# Changing a minibinder against a SprT-like protein

The target was a SprT-like domain-containing protein from a Bacillota bacterium.

Target sequence: MPLPQCIASQNSSSAPRAKAMNDSSLTQLTEAVARDTFGRSFGGRAAFNSRFRSRGGDVNVKQSLIRVTRRLYEEHGQEAVIGVLRHELCHLFLFRDGLPYTHRSKEFKKLAAAVDAPRFAPPIERNRQPKRYRRFYYACPVCGSRFKTNAKIHAPCPHCHQATLLYTGTRKTTHPL

Starting binder: MNEEKVEKSLKKVFKKMSKDSKKYLMSLLKNYEKTGNIEYLQELVDILEENYGVDFRGFASLSDAADKVLEVMEKQ

Backbone model:
């Protein structure tokens, strides 16, 4: 039996809908893609994410939660979103079937090819805002020395060596370390 | 999308990255493996993009970007 055919939905409107799509509409679109492309029920939730800078989306397979980058939709429209949804649904359905579901697995490659899921999303243009760096802050509870790093760490205080540094927070800045 | 360019960027970053920072990134991957909580992968990729300048643009999925990171870390 061939995989469920990817028959283009005749009910998909080509009308401009970019400003109207919200998370509820995205979830409905994901249900349609799951049925039309895979012959299966999605049964989860989809939401836009404005935090993502450079990826088309992600999926939490255990929670059946698909997220799509809002800028992907804004810059490339619904068709790009559908491509990412096909891609994320490949991960989800393989997970539900108890199969290897990473993009490197032969199972994913086979399914993605069968349903014409793109390996890559169209690029999202870089934001022209100043580059922002996340900085992680620490304090030694013994000597009070303070430190900042480019990633969270677990280390003894490099000044006094008497205690493990305590994480005190993170913030974004325009200055690299 | 050029995966070879991303791989070269990651190799360069990991050569310069502190031992403690690498350990933290590995712990994020481990916690994702244990829990399935995608937010561990989001933090991993955010650190590499924001603080180390790695360009993951063009990956369709966060987990695909994270798989490339793991692949490169295993080769080191």
């Amino acid at each position: 039996m061939p995989l469920p055919q990817c028959i283009a939905s005749q009910n998909s409107s080509s009308a401009p809908r970019a400003k109207a799509m919200n998370d509820s509409s995205l979830t409905q679109l994901t249900e349609a893609v799951a049925r039309d492309t895979f012959g299966r029920s999605f049964g989860g939730r989809a939401a836009f994410n404005s935090r993502f800078r450079s990826r088309g989306g992600d999926v939490n397979v255990k929670q059946s939660l698909i997220r799509v980058t809002r800028r992907l939709y804004e810059e490339h429209g619904q068709e790009a979103v559908i491509g990412v949804l096909r891609h994320e649904l490949c991960h989800l359905f393989l997970f539900r079937d108890g199969l290897p579901y990473t993009h490197r697995s032969k199972e994913f490659k086979k399914l993605a090819a069968a349903v014409d899921a793109p390996r890559f999303a169209p690029p999202i243009e870089r934001n022209r805002q100043p580059k922002r760096y996340r900085r992680f802050y620490y304090a030694c509870p013994v000597c009070g020395s303070r430190f900042k790093t480019n990633a969270k760490i677990h280390a003894p205080c490099p000044h006094c060596h008497q205690a493990t540094l305590l994480y005190t927070g993170t913030r974004k800045t325009t200055h690299p370390l | 999308m050029n995966e070879e360019k991303v791989e070269k960027s990651l190799k360069k970053v990991f050569k310069k990255m502190s031992k403690d920072s690498k350990k933290y990134l590995m712990s994020l991957l481990k916690n994702y493996e244990k829990t399935g909580n995608i937010e561990y992968l989001q933090e991993l990729v955010d650190i590499l993009e924001e603080n180390y300048g790695v360009d993951f643009r063009g990956f369709a999925s966060l987990s695909d970007a994270a798989d490339k990171v793991l692949e490169v870390m295993e080769k080191q």

All structures and binding outcomes here were predicted computationally, and none was measured experimentally.

## Helix 3 and its flanking loops

Step 1 made four changes to the binder: N31E, G36K, I38P and D46Q. Asn31 had no stable contact. Gly36 grazed the target's Asn60 and Lys62, Ile38 rested on its Asp58 and Asn60, and Asp46 brushed its Arg55. The modelled interaction got stronger, and this variant became the running best. In a shifted pose, Lys36 packed against the target's Val61 and Lys62, Pro38 kept the isoleucine's partners, and Glu31 and Gln46 had no lasting contacts. Lysine's reach and proline's fit at the start of a helix may both have helped.

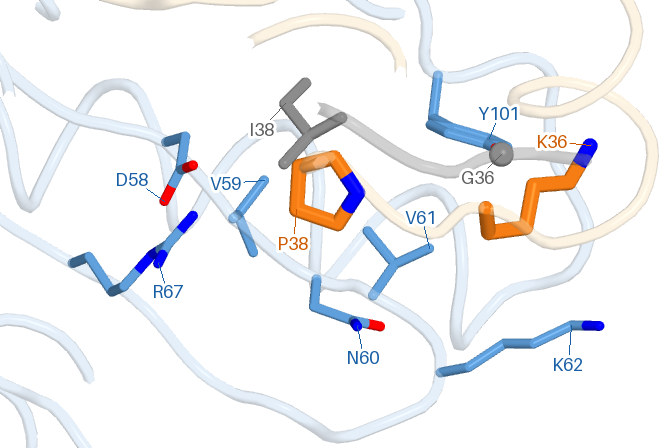
I38P and G36K near the target's Asp58, Asn60, Val61 and Lys62, with old side chains gray, new ones orange and target residues blue. Here and below, any dashes link polar atoms that lie close in one sampled model; the description keeps to bonds found in a majority of the models.

Step 2 reversed two charges with E49K and K68E. The binder's Glu49 had hydrogen-bonded to the target's Ser54, while Lys68 had no regular partner. The pair was predicted to be very harmful, leaving no reliable model of the complex. Lysine cannot accept a hydrogen bond through its side chain and might have been repelled by the target's Arg53, though neither change was tested alone.

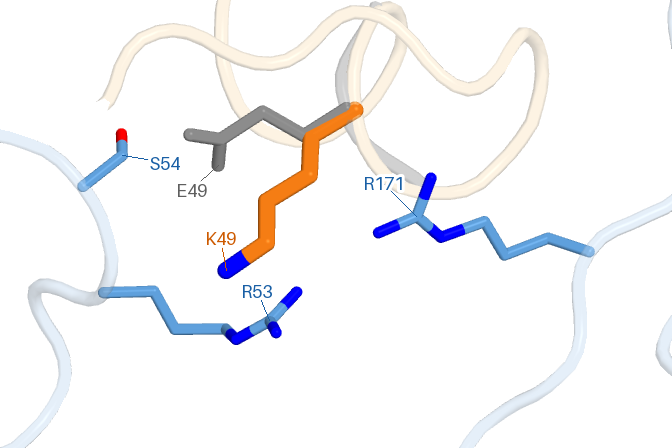
E49K overlaid on the earlier design's pose, near the target's Arg53 and Ser54.

Step 3, F56K, replaced a binder loop residue that only skimmed the target's Ser54. The modelled interaction became much weaker, with no dependable pose. So slight a contact does not explain this; the ring may have supported the binder's own fold.

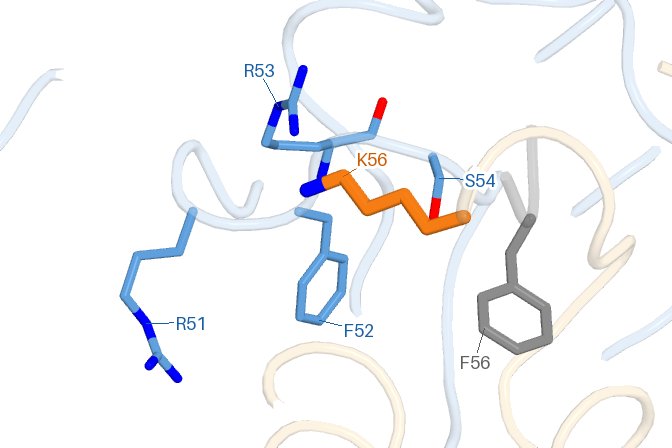
F56K overlaid on the earlier design's pose, beside the target's Arg51 to Ser54.

## Around the rim

Step 4 combined E3A, E39K, L62F and D64M. Glu3 had formed a salt bridge with the target's Arg119 and leaned on its Phe120, and Glu39 had paired with its Arg51 and Arg67. Leu62 lay against the target's Arg55 and Asp58, bonding to Gly57 through the backbone, while Asp64 hydrogen-bonded to the target's His87 and His103. The set was predicted to be strongly deleterious, and no trustworthy pose emerged. Removing three acids from this arginine-rich surface was a plausible cause, but the blame could not be divided.

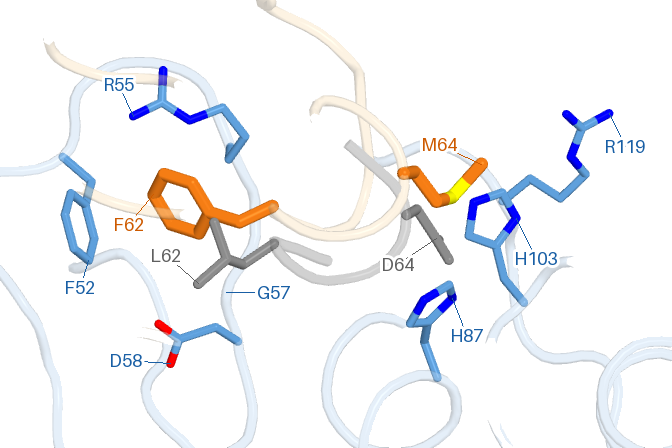
L62F and D64M with the target's Arg55, Asp58, His87 and His103.

In step 5, Y24K altered a helix 2 residue that had no persistent contact in the running best. It was predicted to be neutral and was not kept. The lysine found no partner either, which probably explained the indifference.

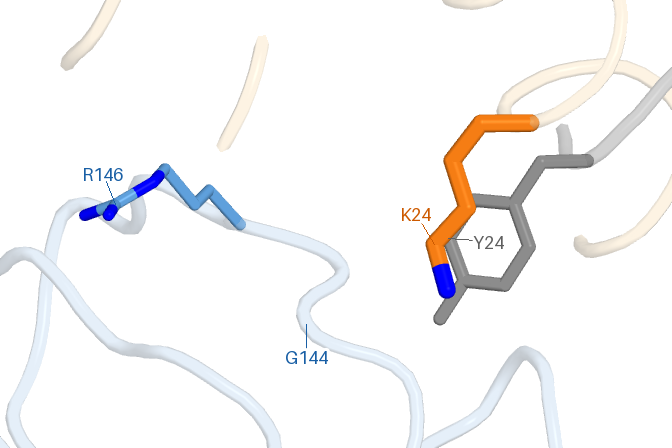
Y24K with the target's Gly144 and Arg146.

Step 6 was P38R, where the binder's proline sat on the target's Asp58 and Asn60. This change was predicted to be highly harmful, and the binder could not be placed with confidence. Isoleucine and proline had both fitted here, suggesting that a long, charged side chain was too much for a small pocket near the target's Arg67.

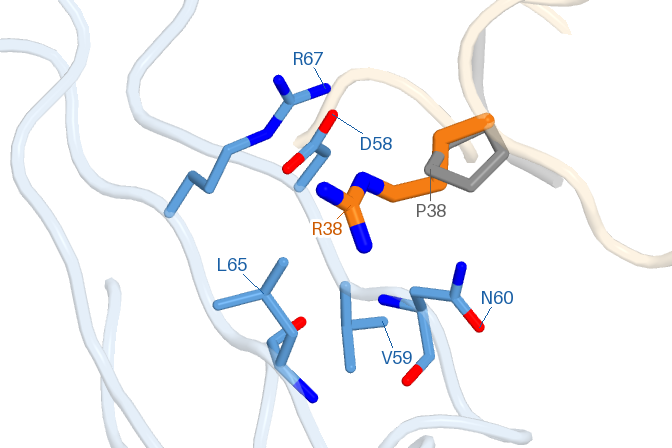
P38R overlaid on the earlier design's pose, near the target's Asp58, Asn60 and Arg67.

## The loop into helix 4

Step 7 paired F56N with L62F. Phe56 had lightly touched the target's Ser54, and Leu62 had packed on its Arg55 and Asp58. The modelled interaction got weaker. Phe62 kept the leucine's contacts and added the target's Phe52, while Asn56 held nothing. Hydrogen bonds from the binder's Gln42 to the target's Arg55 and from Asp67 to the target's His103 disappeared. The larger ring may have crowded Gln42, or losing Phe56 may again have unsettled the loop.

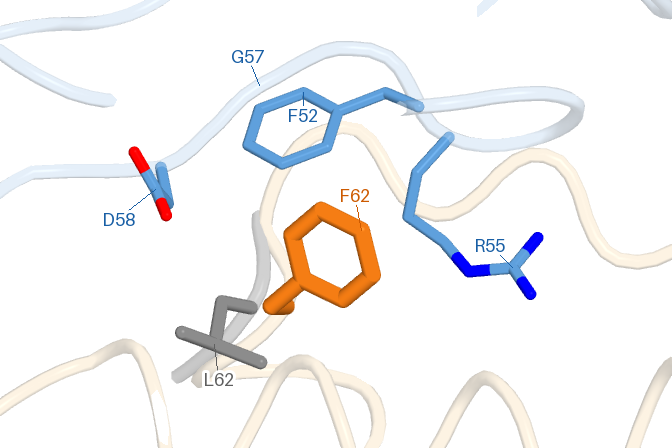
L62F among the target's Phe52, Arg55, Gly57 and Asp58.

Step 8 introduced F59Q and A60W. Both old residues had packed on the target's Phe120 and made backbone hydrogen bonds to its Gly56; Ala60 also bonded to the target's Gly57 and Arg119 and touched its His87. Together the changes were predicted to be deleterious. Both new side chains reached Phe120, but of those backbone bonds only the one from Trp60 to Gly56 survived. The binder's Ser61 also lost the target's His87 and Glu88. Tryptophan's bulk may have lifted the loop from its groove.

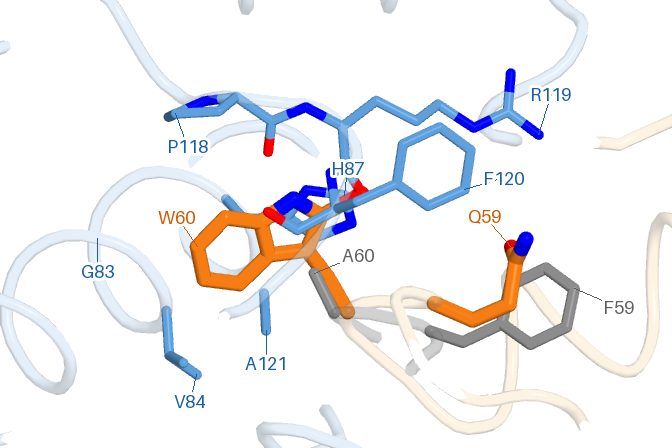
A60W and F59Q near the target's Val84, His87, Arg119 and Phe120.

Step 9 brought D20E, Q42R, Q46E and A60F. Asp20 and Gln46 had lacked stable partners, Gln42 had packed on the target's Phe52 and hydrogen-bonded to its Arg55, and Ala60 had the contacts just described. The combination was predicted to be harmful. The pose moved, Phe60 packed widely, from the target's Val84 to its Phe120, and Glu46 paired with the target's Arg134. However, Arg42 sat near the like-charged Arg51 and Arg67 of the target, and the binder's Ser61 again lost its partners. The extra packing apparently did not make up for repulsion and lost hydrogen bonds.

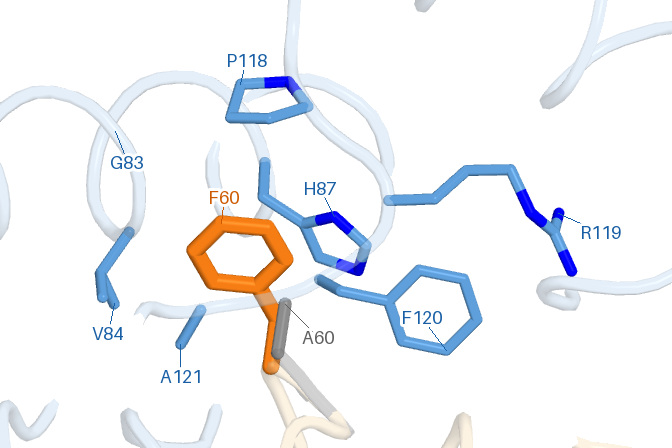
A60F with the target's Gly83, Val84, His87 and Pro118 to Ala121.

## Helices 2 and 3

Step 10 changed two binder residues without steady contacts, through S21G and E43T. The modelled interaction strengthened, making this the running best. The pose shifted, and Thr43 packed on the target's Ile153 and His154, hydrogen-bonding to the latter's backbone. Gly21 touched nothing, but the binder's Tyr24 now bonded to the backbone of the target's Pro156 and lay on its Pro158, while Leu28 met its Ala155. The smaller side chains may have let this stretch of the target settle against both helices.

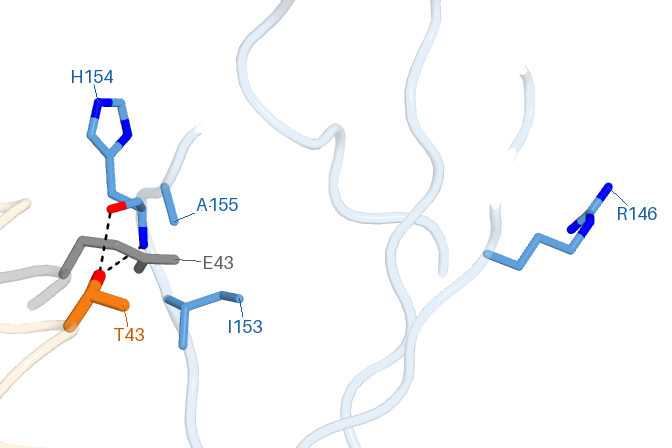
E43T beside the target's Ile153, His154 and Ala155.

Step 11 tried Q46N and E74N. Gln46 had brushed the target's Ala151 to Ile153, and Glu74, on helix 4, had a salt bridge to its Arg104. A large weakening of the modelled interaction followed. Asn46 only grazed the target's Arg55, and Asn74 had no partner. The binder's Leu28 and Tyr40 left the target's Ala155, and Tyr24 lost its hydrogen bond. Either the missing charge pair or the loosened helices could have been responsible.

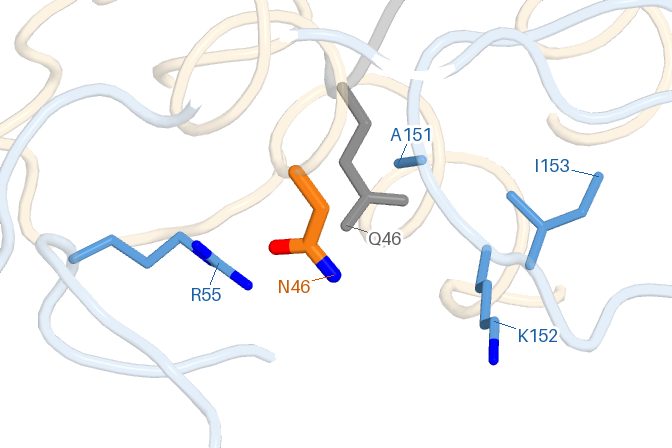
Q46N with the target's Arg55 and Ala151 to Ile153.

## The central groove and its borders

Step 12, S61Y, replaced a binder serine that touched the target's His87 and hydrogen-bonded to its Glu88. It was predicted to be severely deleterious and gave no credible pose. Tyrosine also carries a hydroxyl, but on a large ring that probably could not fit this tight site.

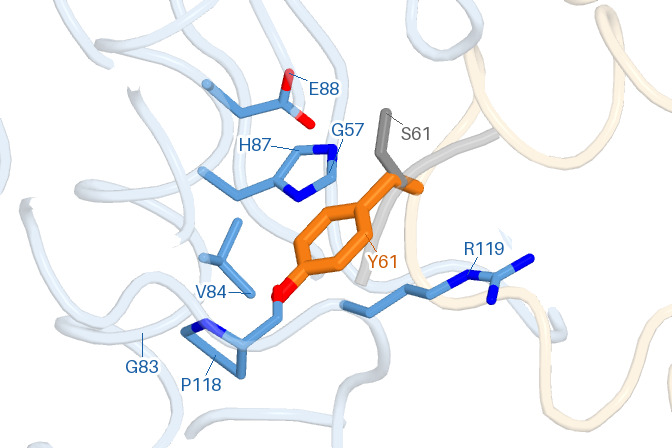
S61Y near the target's Val84, His87 and Glu88.

Step 13 grouped E31F, Y40L, Q46G and G58N. Glu31 had rested on the target's Pro156, Tyr40 had covered its His154 to Pro156, and Gln46 had skimmed its Ala151 to Ile153. Gly58 made backbone hydrogen bonds to the target's Ser54 and Ala121. The modelled interaction got far weaker. In an altered pose, Phe31 kept its contact, Leu40 and Gly46 had none, and Asn58 touched the target's Phe120 without either backbone bond. The loop may have needed glycine's flexibility, although losing Tyr40 could have mattered as much.

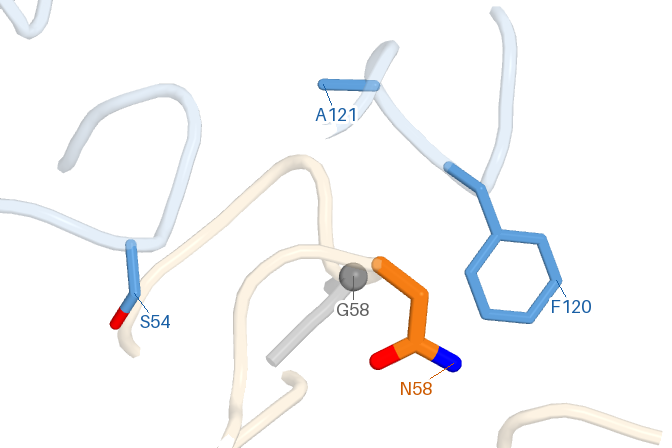
G58N with the target's Ser54, Phe120 and Ala121.

Step 14 made Q42M alone, at the glutamine that packed on the target's Phe52 and bonded to its Arg55. The prediction was that this was very harmful. Methionine packed on the target's Arg51 and Phe52 but lost the hydrogen bond, and the binder's Tyr24 and Leu28 lost contacts too. As arginine had also lacked that bond, the site seemed to want a good hydrogen-bond acceptor.

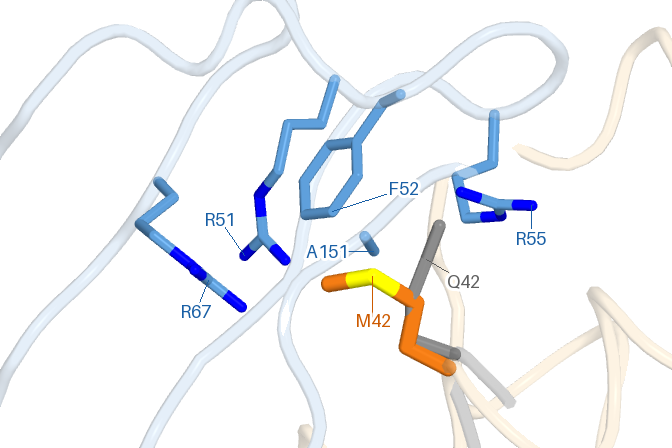
Q42M among the target's Arg51, Phe52 and Arg55.

Step 15 joined E3A with R57L. Glu3 had engaged the target's Arg119 and Phe120, while Arg57 lay on its Ser54 and Arg126, despite sharing the latter's charge. The changes were predicted to be strongly deleterious, with no convincing pose. E3A had also featured in step 4, casting suspicion on the lost salt bridge, but it was never isolated.

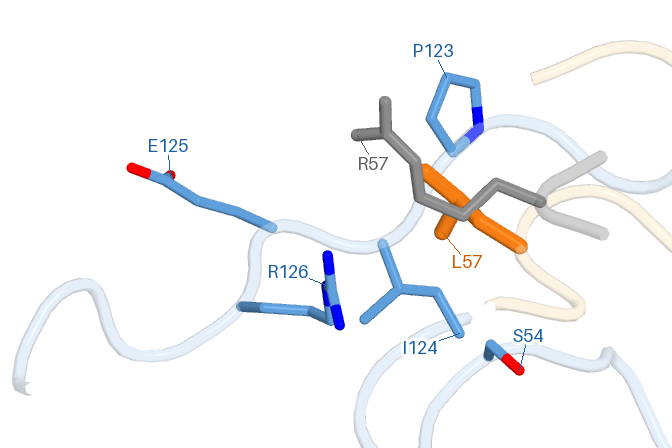
R57L near the target's Ser54 and Pro123 to Arg126.

## Beside the target's histidines

Step 16 was D64L. The binder's aspartate had hydrogen-bonded to the target's His87 and packed on its His103. The change was predicted to be beneficial, and the variant became the running best. Leucine packed on both histidines and the target's Arg119, and the binder's Ser63 gained a hydrogen bond to His103. A nonpolar side chain probably covered the rings without the cost of burying a charge. The methionine of step 4 may therefore not have been at fault.

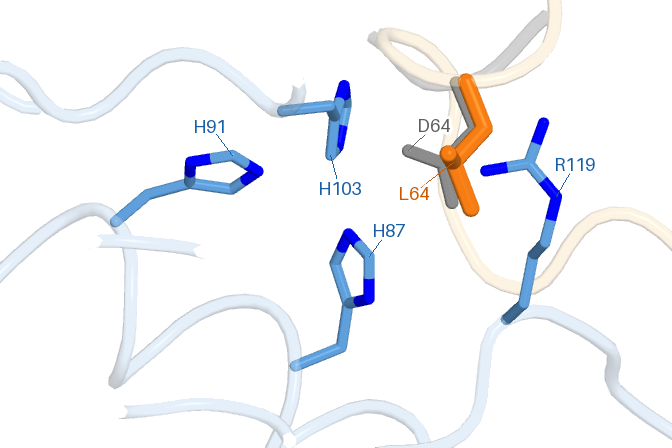
D64L among the target's His87, His91, His103 and Arg119.

Step 17 tested E39K by itself. Glu39 had formed a salt bridge with the target's Arg67 and touched its His154. The modelled interaction weakened sharply. Lys39 found no partner, and the binder's Tyr24 and Leu28 slipped off the target's Pro156 and Ala155, respectively. Turning an attraction into a repulsion likely disturbed this whole side of the interface.

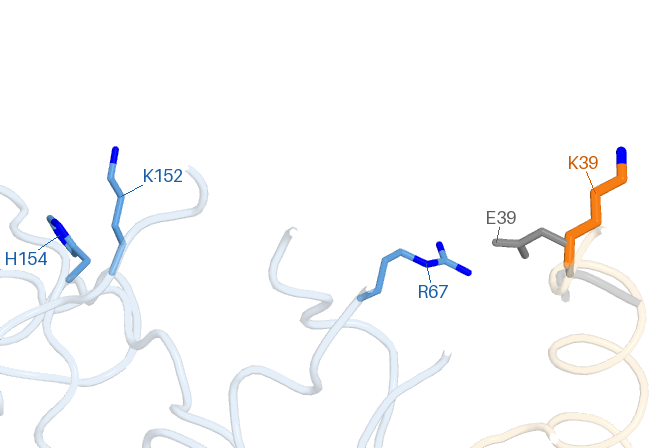
E39K with the target's Arg67, Lys152 and His154.

## What the target wants

The best design came from step 16 and carried S21G, N31E, G36K, I38P, E43T, D46Q and D64L. Its modelled interaction was far stronger than the starting binder's, and its interface was confidently predicted.

Final binder: MNEEKVEKSLKKVFKKMSKDGKKYLMSLLKEYEKTKNPEYLQTLVQILEENYGVDFRGFASLSLAADKVLEVMEKQ

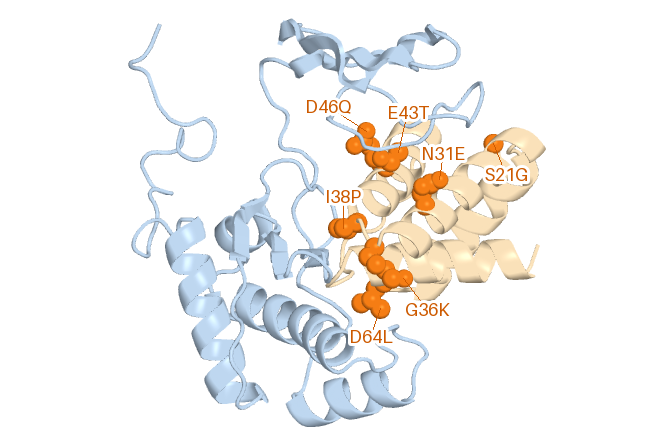
The final complex, with the target pale blue, the binder pale orange and side chains that differ from the start as orange spheres.

The predictions favored a binder loop at positions 58 to 62 that paired its backbone with the target's Ser54, Gly56, Gly57, Arg119 and Ala121. Small residues suited it: Gly58, Ala60 and Ser61, whose hydroxyl reached the target's Glu88. Nearby, they favored keeping Phe56 and placing leucine at 64 against the target's histidines.

Elsewhere, the models preferred a compact residue at binder position 38, glutamine at 42 for the target's Arg55, and glutamate at 39 for its Arg67. The binder's Glu3, Glu49 and Glu74 also looked worth keeping, although each was changed only in company. Tyr24, Leu28 and Tyr40 supplied aromatic and nonpolar cover for the target's His154 to Pro158. That cover appeared with S21G and E43T, though Thr43 itself had no steady contact in the final model.

Above all, the predictions argued against bulky rings at binder positions 60 and 61, positive charges facing the target's arginines, and trading well-placed hydrogen bonds for extra packing in the central groove.